Biochemist: How does an antibody grip a surface where leucine and aromatic rings lie among lysines and carboxylates? Covering the greasy parts risks burying charges that prefer water. That is the problem at this largely helical site on a DUF503 domain-containing protein from Thermotogota.

The target sequence is: MNIGVVNLRVRLFGVRSLKEKRGILRRLMNDLRKKYNISISEVGAHDSKNFFEIGIAMVNTDKAFIEKVFDAIIDYLELYPGMEVEEAEREVW

The starting antibody Fv is: VH: QVQLVQSGAEVKKPGASVKVSCKAFGYTLTSYAIHWVRQAPGQGLEWVGWINTFNGKTNYAQKFQGRVTMTRDTSISTAYMELSRLRSDDTAVYYCARGEQDELALDIWGQGTMVTVSS VL: DIQMTQSPSSVSASVGDRVTIACRASESVFAGLNWYQQRPGKAPQLLIYAASSLQSGVPSRFSGSGSGTDFTLTINSLQPEDFATYYCQQGLSDPSTFGGGTKLEIK

In silico complex, binder last:
């Protein structure tokens, strides 16, 4: 059994309120959970409208597959208009 | 009406470059990614890459790295794909398509631009 | 890269027939599988996204199923306008990849 975790700090553009940010983030986390079958939660920057921090966890028998899923999620966020990934810290063991 | 309108057909010699435009109508260009997909005559679909139209970041399929450049001009709601050092096997119809982020699907396609590379 | 294998490469059928087209991914794409229709001389059009969800305006005779690596597009009661080429596509992992296509021809 292999366990992967990644912590992402993401910058948001064009967001006017914490309420708007939280709506965007809730939808995003639901979409990522469904698309990639991962566990995901907001883990920081809760009071910022310009950033969010998410923690993602996954188990698999194949470390390389975990790494591919995390790469795909980072690409998804980089493709997302109005978002930029600033920091990504991962561990797979 | 939401649509993508591409520039007209191009005939090029090997070694030249081509730049295809893709103008968005009926929606805000910067709210959706643009993907480029090509189709050689009688062949299937091949993904070339995407551009994040908000910030201009790109990702290209490995076989096009170093030869393709995707850009956009948000002031005229237009995305571009430029392919350099053309060769005969680059002959294809080039499509732009809008990426629906929530579904990771290409929901609106341009009409296609035929690029013919012949000596 | 994730390879998408479609079968059959072509199928001959009559109006009113039921047709099934298969798509296999070389590794799991979960439910992230889309289907497109391409009529001769036209751009592709999205039919099905997320394996089984119908795009707006697509007739209910089209349906999709599957998850993981094995997916199916089914067309019930073929109509004349359904004779086209069909492509599956995964958008989960870059590079995005398409199946080789299935040409549906009138018998």

Structural biologist: None of these antibodies has been made or assayed, so every structure and outcome is a computed prediction. Numbering runs sequentially along each chain, without an antibody scheme. Each variant is built on, and compared with, the best design so far, the incumbent.

Biochemist: What happens with heavy-chain S31A/D102N plus light-chain L92D?

Structural biologist: The modelled interface deteriorates sharply, and the starting design stays. There, heavy-chain S31 grazes target P81, and heavy-chain D102 makes a backbone hydrogen bond to target K35. Light-chain L92 rests against target Y36, so a carboxylate in its place may be costly. But the variant has no reliable pose, and the changes cannot be separated.

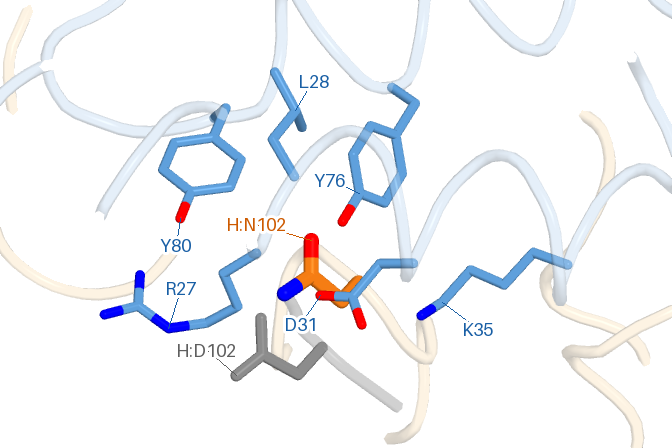
Heavy-chain D102N, overlaid on the earlier pose near target D31 and K35, with the old side chain gray, the new one orange and target residues blue. These views use one predicted model apiece and draw its polar contacts as dashes; the text goes by what most predictions agree on, which may be fewer bonds.

Biochemist: And light-chain G32L?

Structural biologist: The modelled interface improves greatly, making this the incumbent. Glycine at this CDR-L1 position has no steady contact, whereas leucine lies against target K35 and Y36, probably filling space beside the lysine's hydrocarbon stem and the ring. Light-chain S93 also gains contact with target K68, although some contacts go, including the backbone hydrogen bond from light-chain L92 to target Y36.

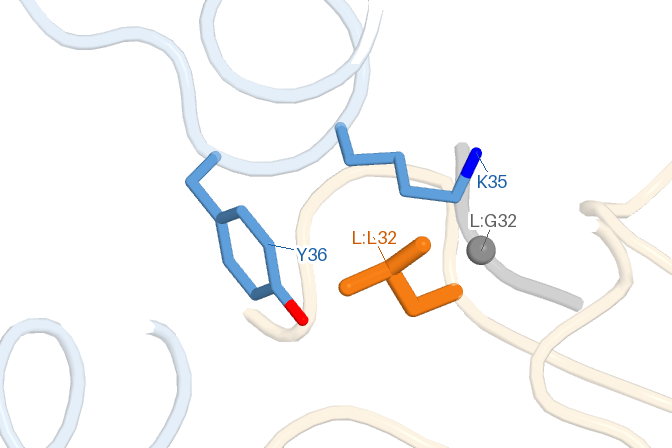
Light-chain G32L beside target K35 and Y36.

Biochemist: What about light-chain E27S/S93W?

Structural biologist: That pair is predicted to be severely damaging. In the incumbent, light-chain E27 forms a salt bridge with target K68, and light-chain S93 touches the same lysine. Removing the charge while adding bulk could spoil that corner, though no dependable structure shows it.

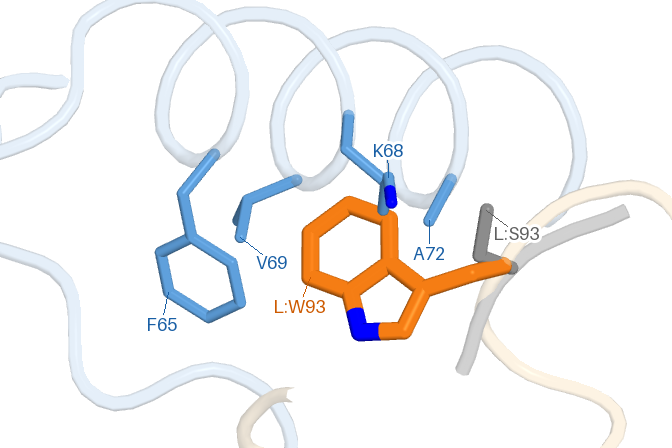
Light-chain S93W, overlaid on the earlier pose near target F65, K68, V69 and A72.

Biochemist: How does heavy-chain D102N fare with light-chain E27R/S28F?

Structural biologist: The modelled interface deteriorates badly, leaving no trustworthy pose. Asparagine cannot keep the salt bridge from heavy-chain D102 to target R27, and the new arginine would face target K68 with a like charge. Phenylalanine also adds bulk where light-chain S28 only brushes target F65. Any of these might contribute.

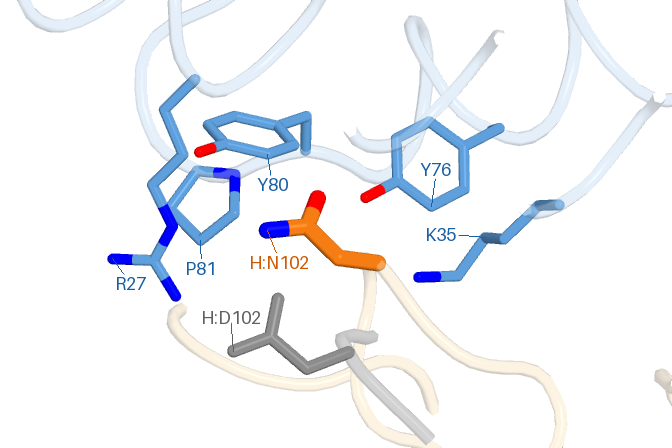
Heavy-chain D102N, superimposed on the earlier pose near target R27 and K35.

Biochemist: Take heavy-chain L104F with light-chain E27R/D94S.

Structural biologist: This is predicted to be highly damaging, and its placement is uncertain. Serine removes an acid near target D75, which sounds helpful. However, the charge facing target K68 is again reversed, and a larger ring replaces the CDR-H3 leucine that fits against target K35 and Y76.

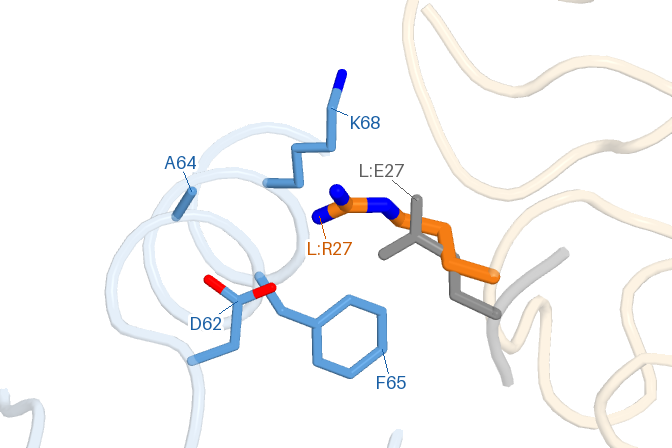
Light-chain E27R with target D62, F65 and K68.

Biochemist: Suppose we use glutamines, light-chain E27Q/F30Q?

Structural biologist: The modelled interface deteriorates steeply. Light-chain F30 normally nestles among target Y36, N37, F65 and V69, a mostly nonpolar patch that glutamine probably covers poorly. The charge pairing with target K68 goes too, and no convincing pose remains.

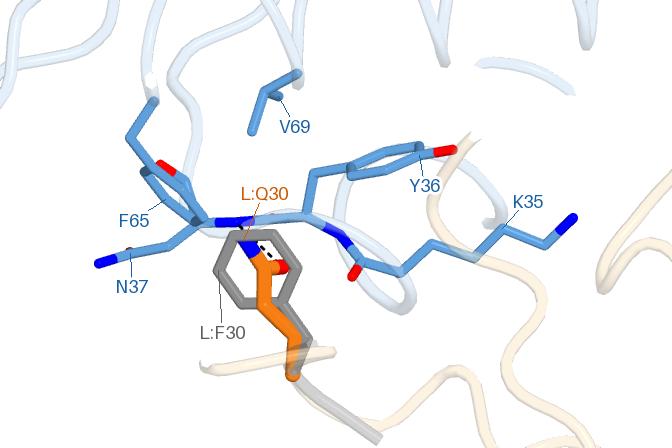
Light-chain F30Q among target Y36, N37, F65 and V69.

Biochemist: What of heavy-chain Q101Y with light-chain F30Y/L32W?

Structural biologist: Together they are predicted to be very damaging. Heavy-chain Q101 hydrogen-bonds to the backbone of target Y76, while both light-chain residues touch target Y36. All three side chains grow, so crowding is plausible, but the variant cannot be placed well enough to tell.

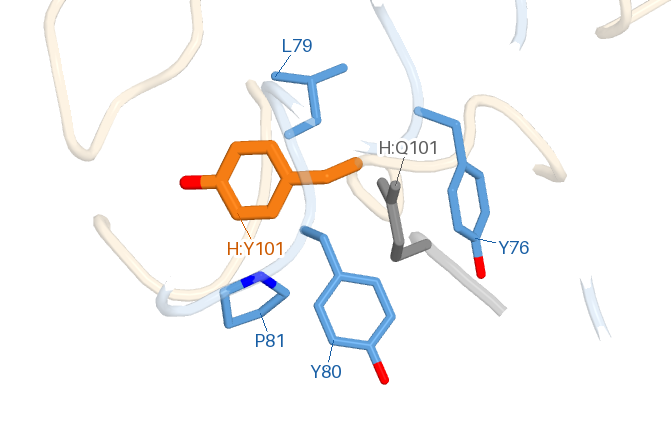
Heavy-chain Q101Y, laid onto the earlier pose beside target Y76, L79, Y80 and P81.

Biochemist: And heavy-chain W50N/G99L with light-chain G91A?

Structural biologist: The modelled interface improves, and all three changes join the incumbent. Heavy-chain W50 touches target D75 and L79, and asparagine keeps only the latter contact. Heavy-chain L99 now reaches target L79, while heavy-chain Q101 lets go of it. Light-chain position 91 has no steady contact either way. Repacking around the target leucine may explain the gain, but no single change can claim it.

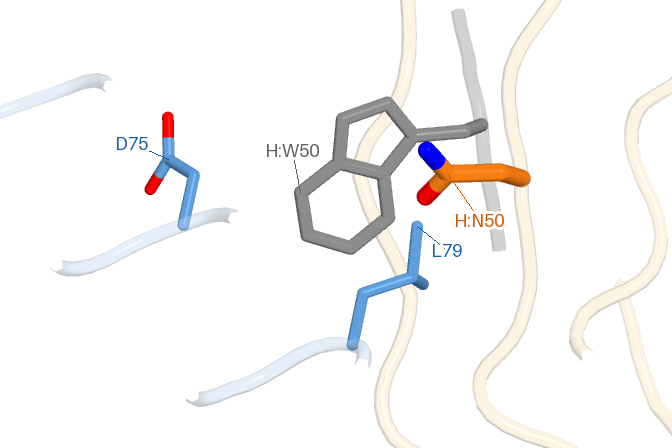
Heavy-chain W50N next to target D75 and L79.

Biochemist: What does heavy-chain S31D do?

Structural biologist: It is predicted to be tolerated, without displacing the incumbent. Either side chain merely skims target P81, so the added charge probably stays in water.

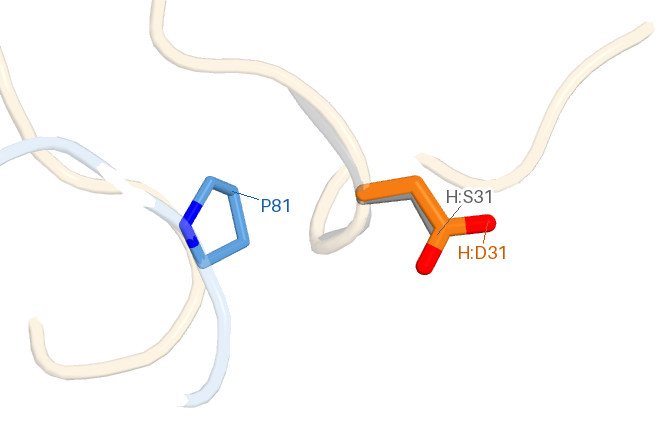
Heavy-chain S31D near target P81.

Biochemist: How about heavy-chain T30S/N52S?

Structural biologist: The modelled interface holds about level, so the incumbent stands. Heavy-chain position 30 remains at the fringe, by target P81. Heavy-chain S52 still touches target L79 but loses asparagine's hydrogen bond to the backbone of target E78. A new bond from heavy-chain N55 to target E84 may compensate.

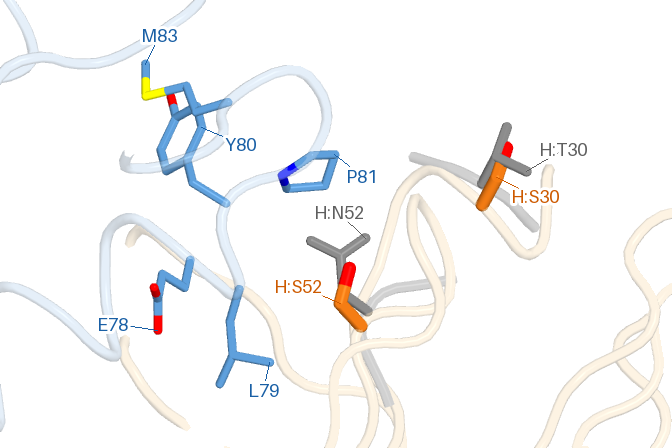
Heavy-chain T30S/N52S with target E78, L79, Y80 and P81.

Biochemist: Consider heavy-chain Q101L with light-chain L32D.

Structural biologist: That is predicted to be severely damaging, with no credible pose. Leucine cannot reproduce glutamine's hydrogen bond to the backbone of target Y76. Aspartate might seem a partner for target K35, but it sacrifices the nonpolar surface covering that lysine and target Y36. Either loss could matter.

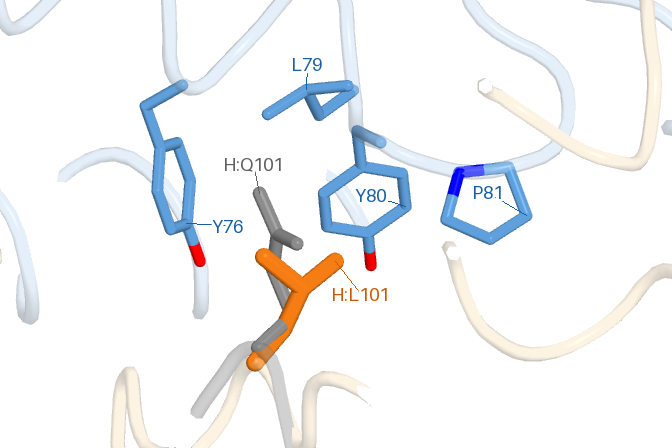
Heavy-chain Q101L beside target Y76, L79, Y80 and P81.

Biochemist: What comes of heavy-chain T30V/A33K plus light-chain S28I?

Structural biologist: The modelled interface deteriorates greatly. Light-chain I28 still meets target F65, and heavy-chain V30 loses only a glancing contact. Heavy-chain K33 touches target L79 as alanine does, but heavy-chain N50 loses that leucine, and heavy-chain F54 leaves target F13 and G82. I suspect the long, charged lysine displaces CDR-H2, though it is never changed alone.

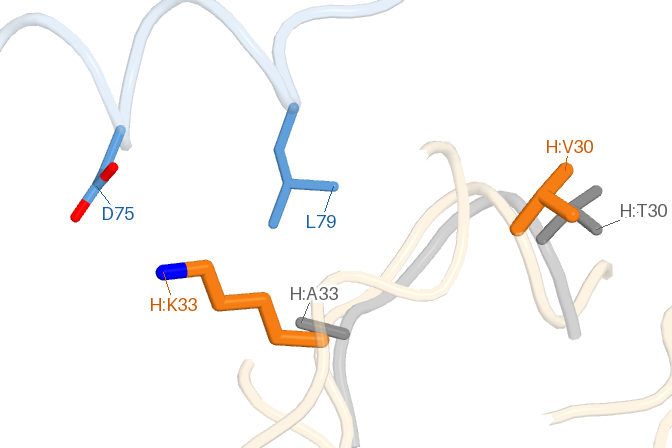
Heavy-chain T30V/A33K near target D75 and L79, with the old binder laid onto the new pose.

Biochemist: And heavy-chain L99N?

Structural biologist: The change is predicted to be tolerated, and the incumbent keeps leucine. Asparagine scarcely reaches target L79, suggesting that the leucine's contact there is dispensable and may not explain the earlier gain.

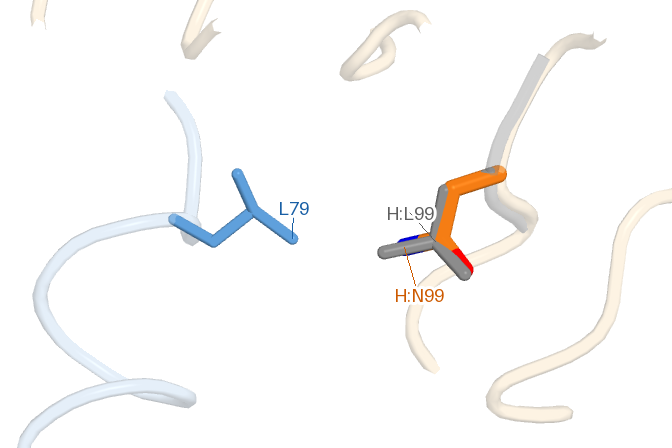
Heavy-chain L99N beside target L79.

Biochemist: What about heavy-chain Q101Y by itself?

Structural biologist: The modelled interface deteriorates. Tyrosine lies against target Y76 and Y80, as glutamine does, but forfeits the hydrogen bond to the target's Y76 backbone. It seems to gain too little packing in exchange.

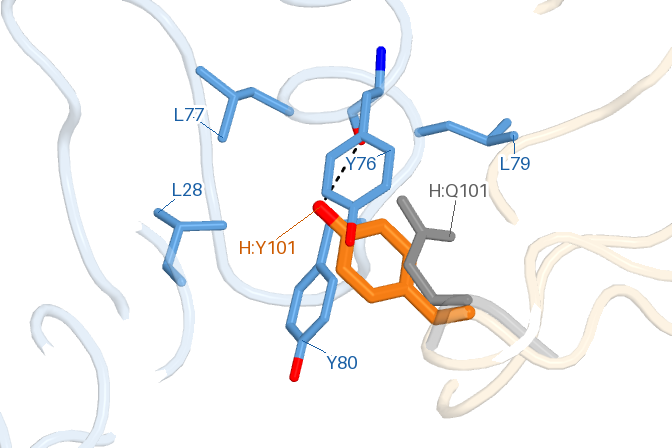
Heavy-chain Q101Y among target L28, Y76, L79 and Y80.

Biochemist: And heavy-chain Q101F with light-chain D94R?

Structural biologist: This pair is predicted to be advantageous and becomes the incumbent. Phenylalanine also gives up that hydrogen bond, but it spreads across target Y76, L79, Y80 and P81, with no hydroxyl to accommodate. In CDR-L3, arginine turns a like-charge encounter with target D75 into a salt bridge. Heavy-chain N52 also gains a bond to the backbone of target L79. Both changes look sensible, and their shares are unresolved.

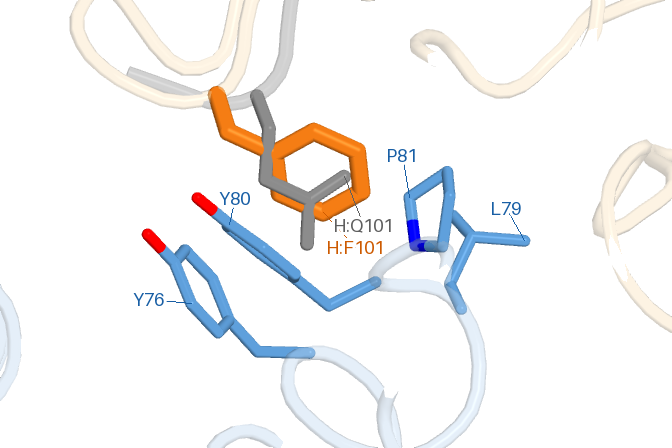
Heavy-chain Q101F with target Y76, L79, Y80 and P81.

Biochemist: Where does light-chain R94L leave things?

Structural biologist: The modelled interface is essentially unchanged, and arginine stays. Leucine touches target D75 without a salt bridge, while light-chain I2 picks up target K68. The ion pair therefore appears optional.

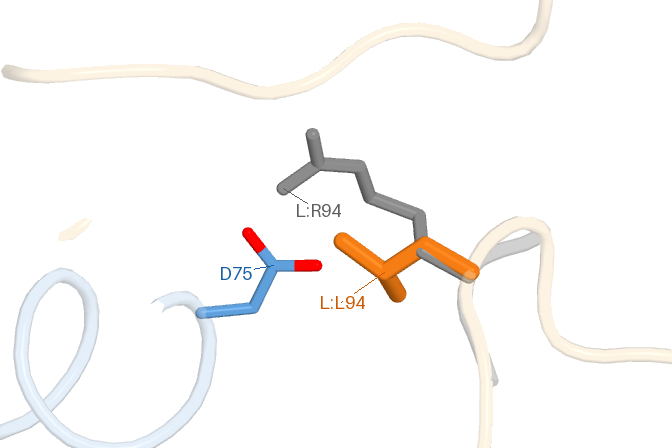
Light-chain R94L next to target D75.

Biochemist: How does light-chain F30L/R94E compare?

Structural biologist: It is predicted to be tolerated, though not carried forward. Leucine keeps target Y36 and F65 while giving up N37 and V69, so a smaller hydrophobe seems adequate. Glutamate puts a like charge back beside target D75, hinting that the preceding gain owes more to heavy-chain F101 than to charge pairing.

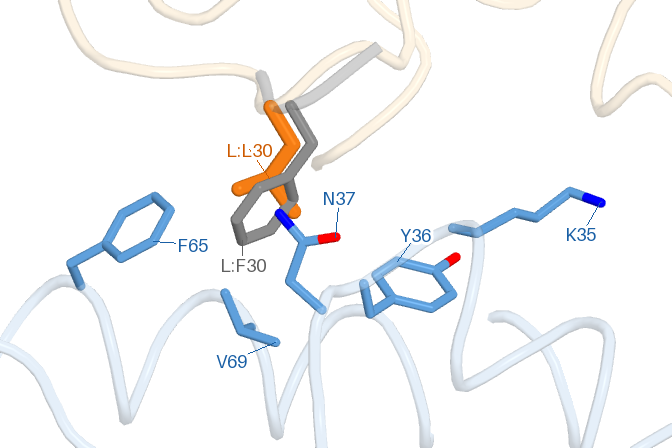
Light-chain F30L among target Y36, N37, F65 and V69.

Biochemist: What happens with light-chain L32Y?

Structural biologist: The modelled interface deteriorates sharply, so leucine remains. Tyrosine keeps contact with target K35 and adds a hydrogen bond to its backbone, but loses target Y36, while light-chain F30 loses target N37. The ring apparently fits this space poorly, despite the extra bond.

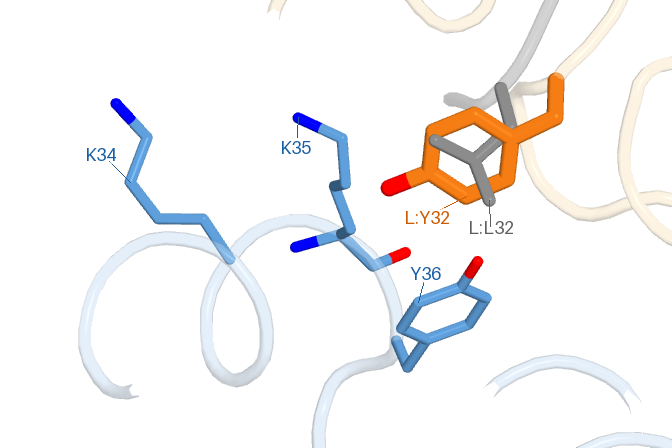
Light-chain L32Y beside target K34, K35 and Y36.

Biochemist: Which design ranks best overall?

Structural biologist: The one carrying heavy-chain W50N/G99L/Q101F and light-chain G32L/G91A/D94R. Its interface is confidently modelled and predicted to be far better than the starting one.

Its sequence is: VH: QVQLVQSGAEVKKPGASVKVSCKAFGYTLTSYAIHWVRQAPGQGLEWVGNINTFNGKTNYAQKFQGRVTMTRDTSISTAYMELSRLRSDDTAVYYCARLEFDELALDIWGQGTMVTVSS VL: DIQMTQSPSSVSASVGDRVTIACRASESVFALLNWYQQRPGKAPQLLIYAASSLQSGVPSRFSGSGSGTDFTLTINSLQPEDFATYYCQQALSRPSTFGGGTKLEIK

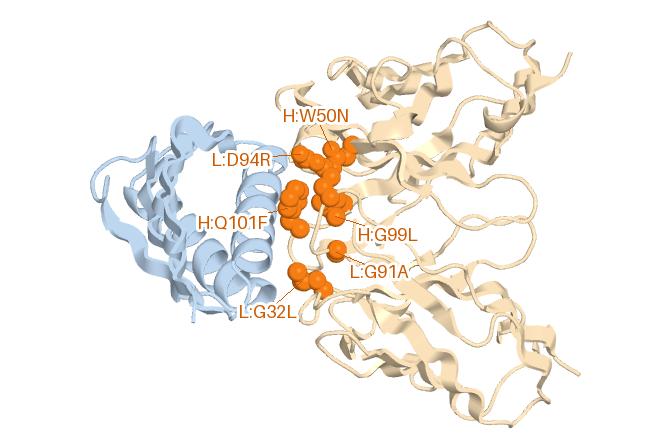
The whole final complex, with the target pale blue, the binder pale orange and side chains that differ from the start as orange spheres.

Biochemist: So what does this target want from a binder?

Structural biologist: The predictions favor well-fitted nonpolar side chains on two patches. Around target K35, Y36 and F65, the clearest preference is leucine at light-chain 32, far ahead of glycine or tyrosine. It is accompanied by phenylalanine or leucine at light-chain 30, and by leucines at light-chain 92 and heavy-chain 104.

Around target Y76, L79, Y80 and P81, they favor phenylalanine at heavy-chain 101, where tyrosine does worse than glutamine. Compact heavy-chain A33, N50 and N52 surround target L79, and heavy-chain F54 covers target F13, P81 and G82.

Keeping light-chain E27 opposite target K68 looks prudent, although every variant that replaces it carries other changes too. With the same caveat, the predictions argue against charges at light-chain 32 or 92 and heavy-chain 33. They leave more freedom at heavy-chain 31 and 99 and light-chain 94, where the modelled interface accepts quite different chemistry.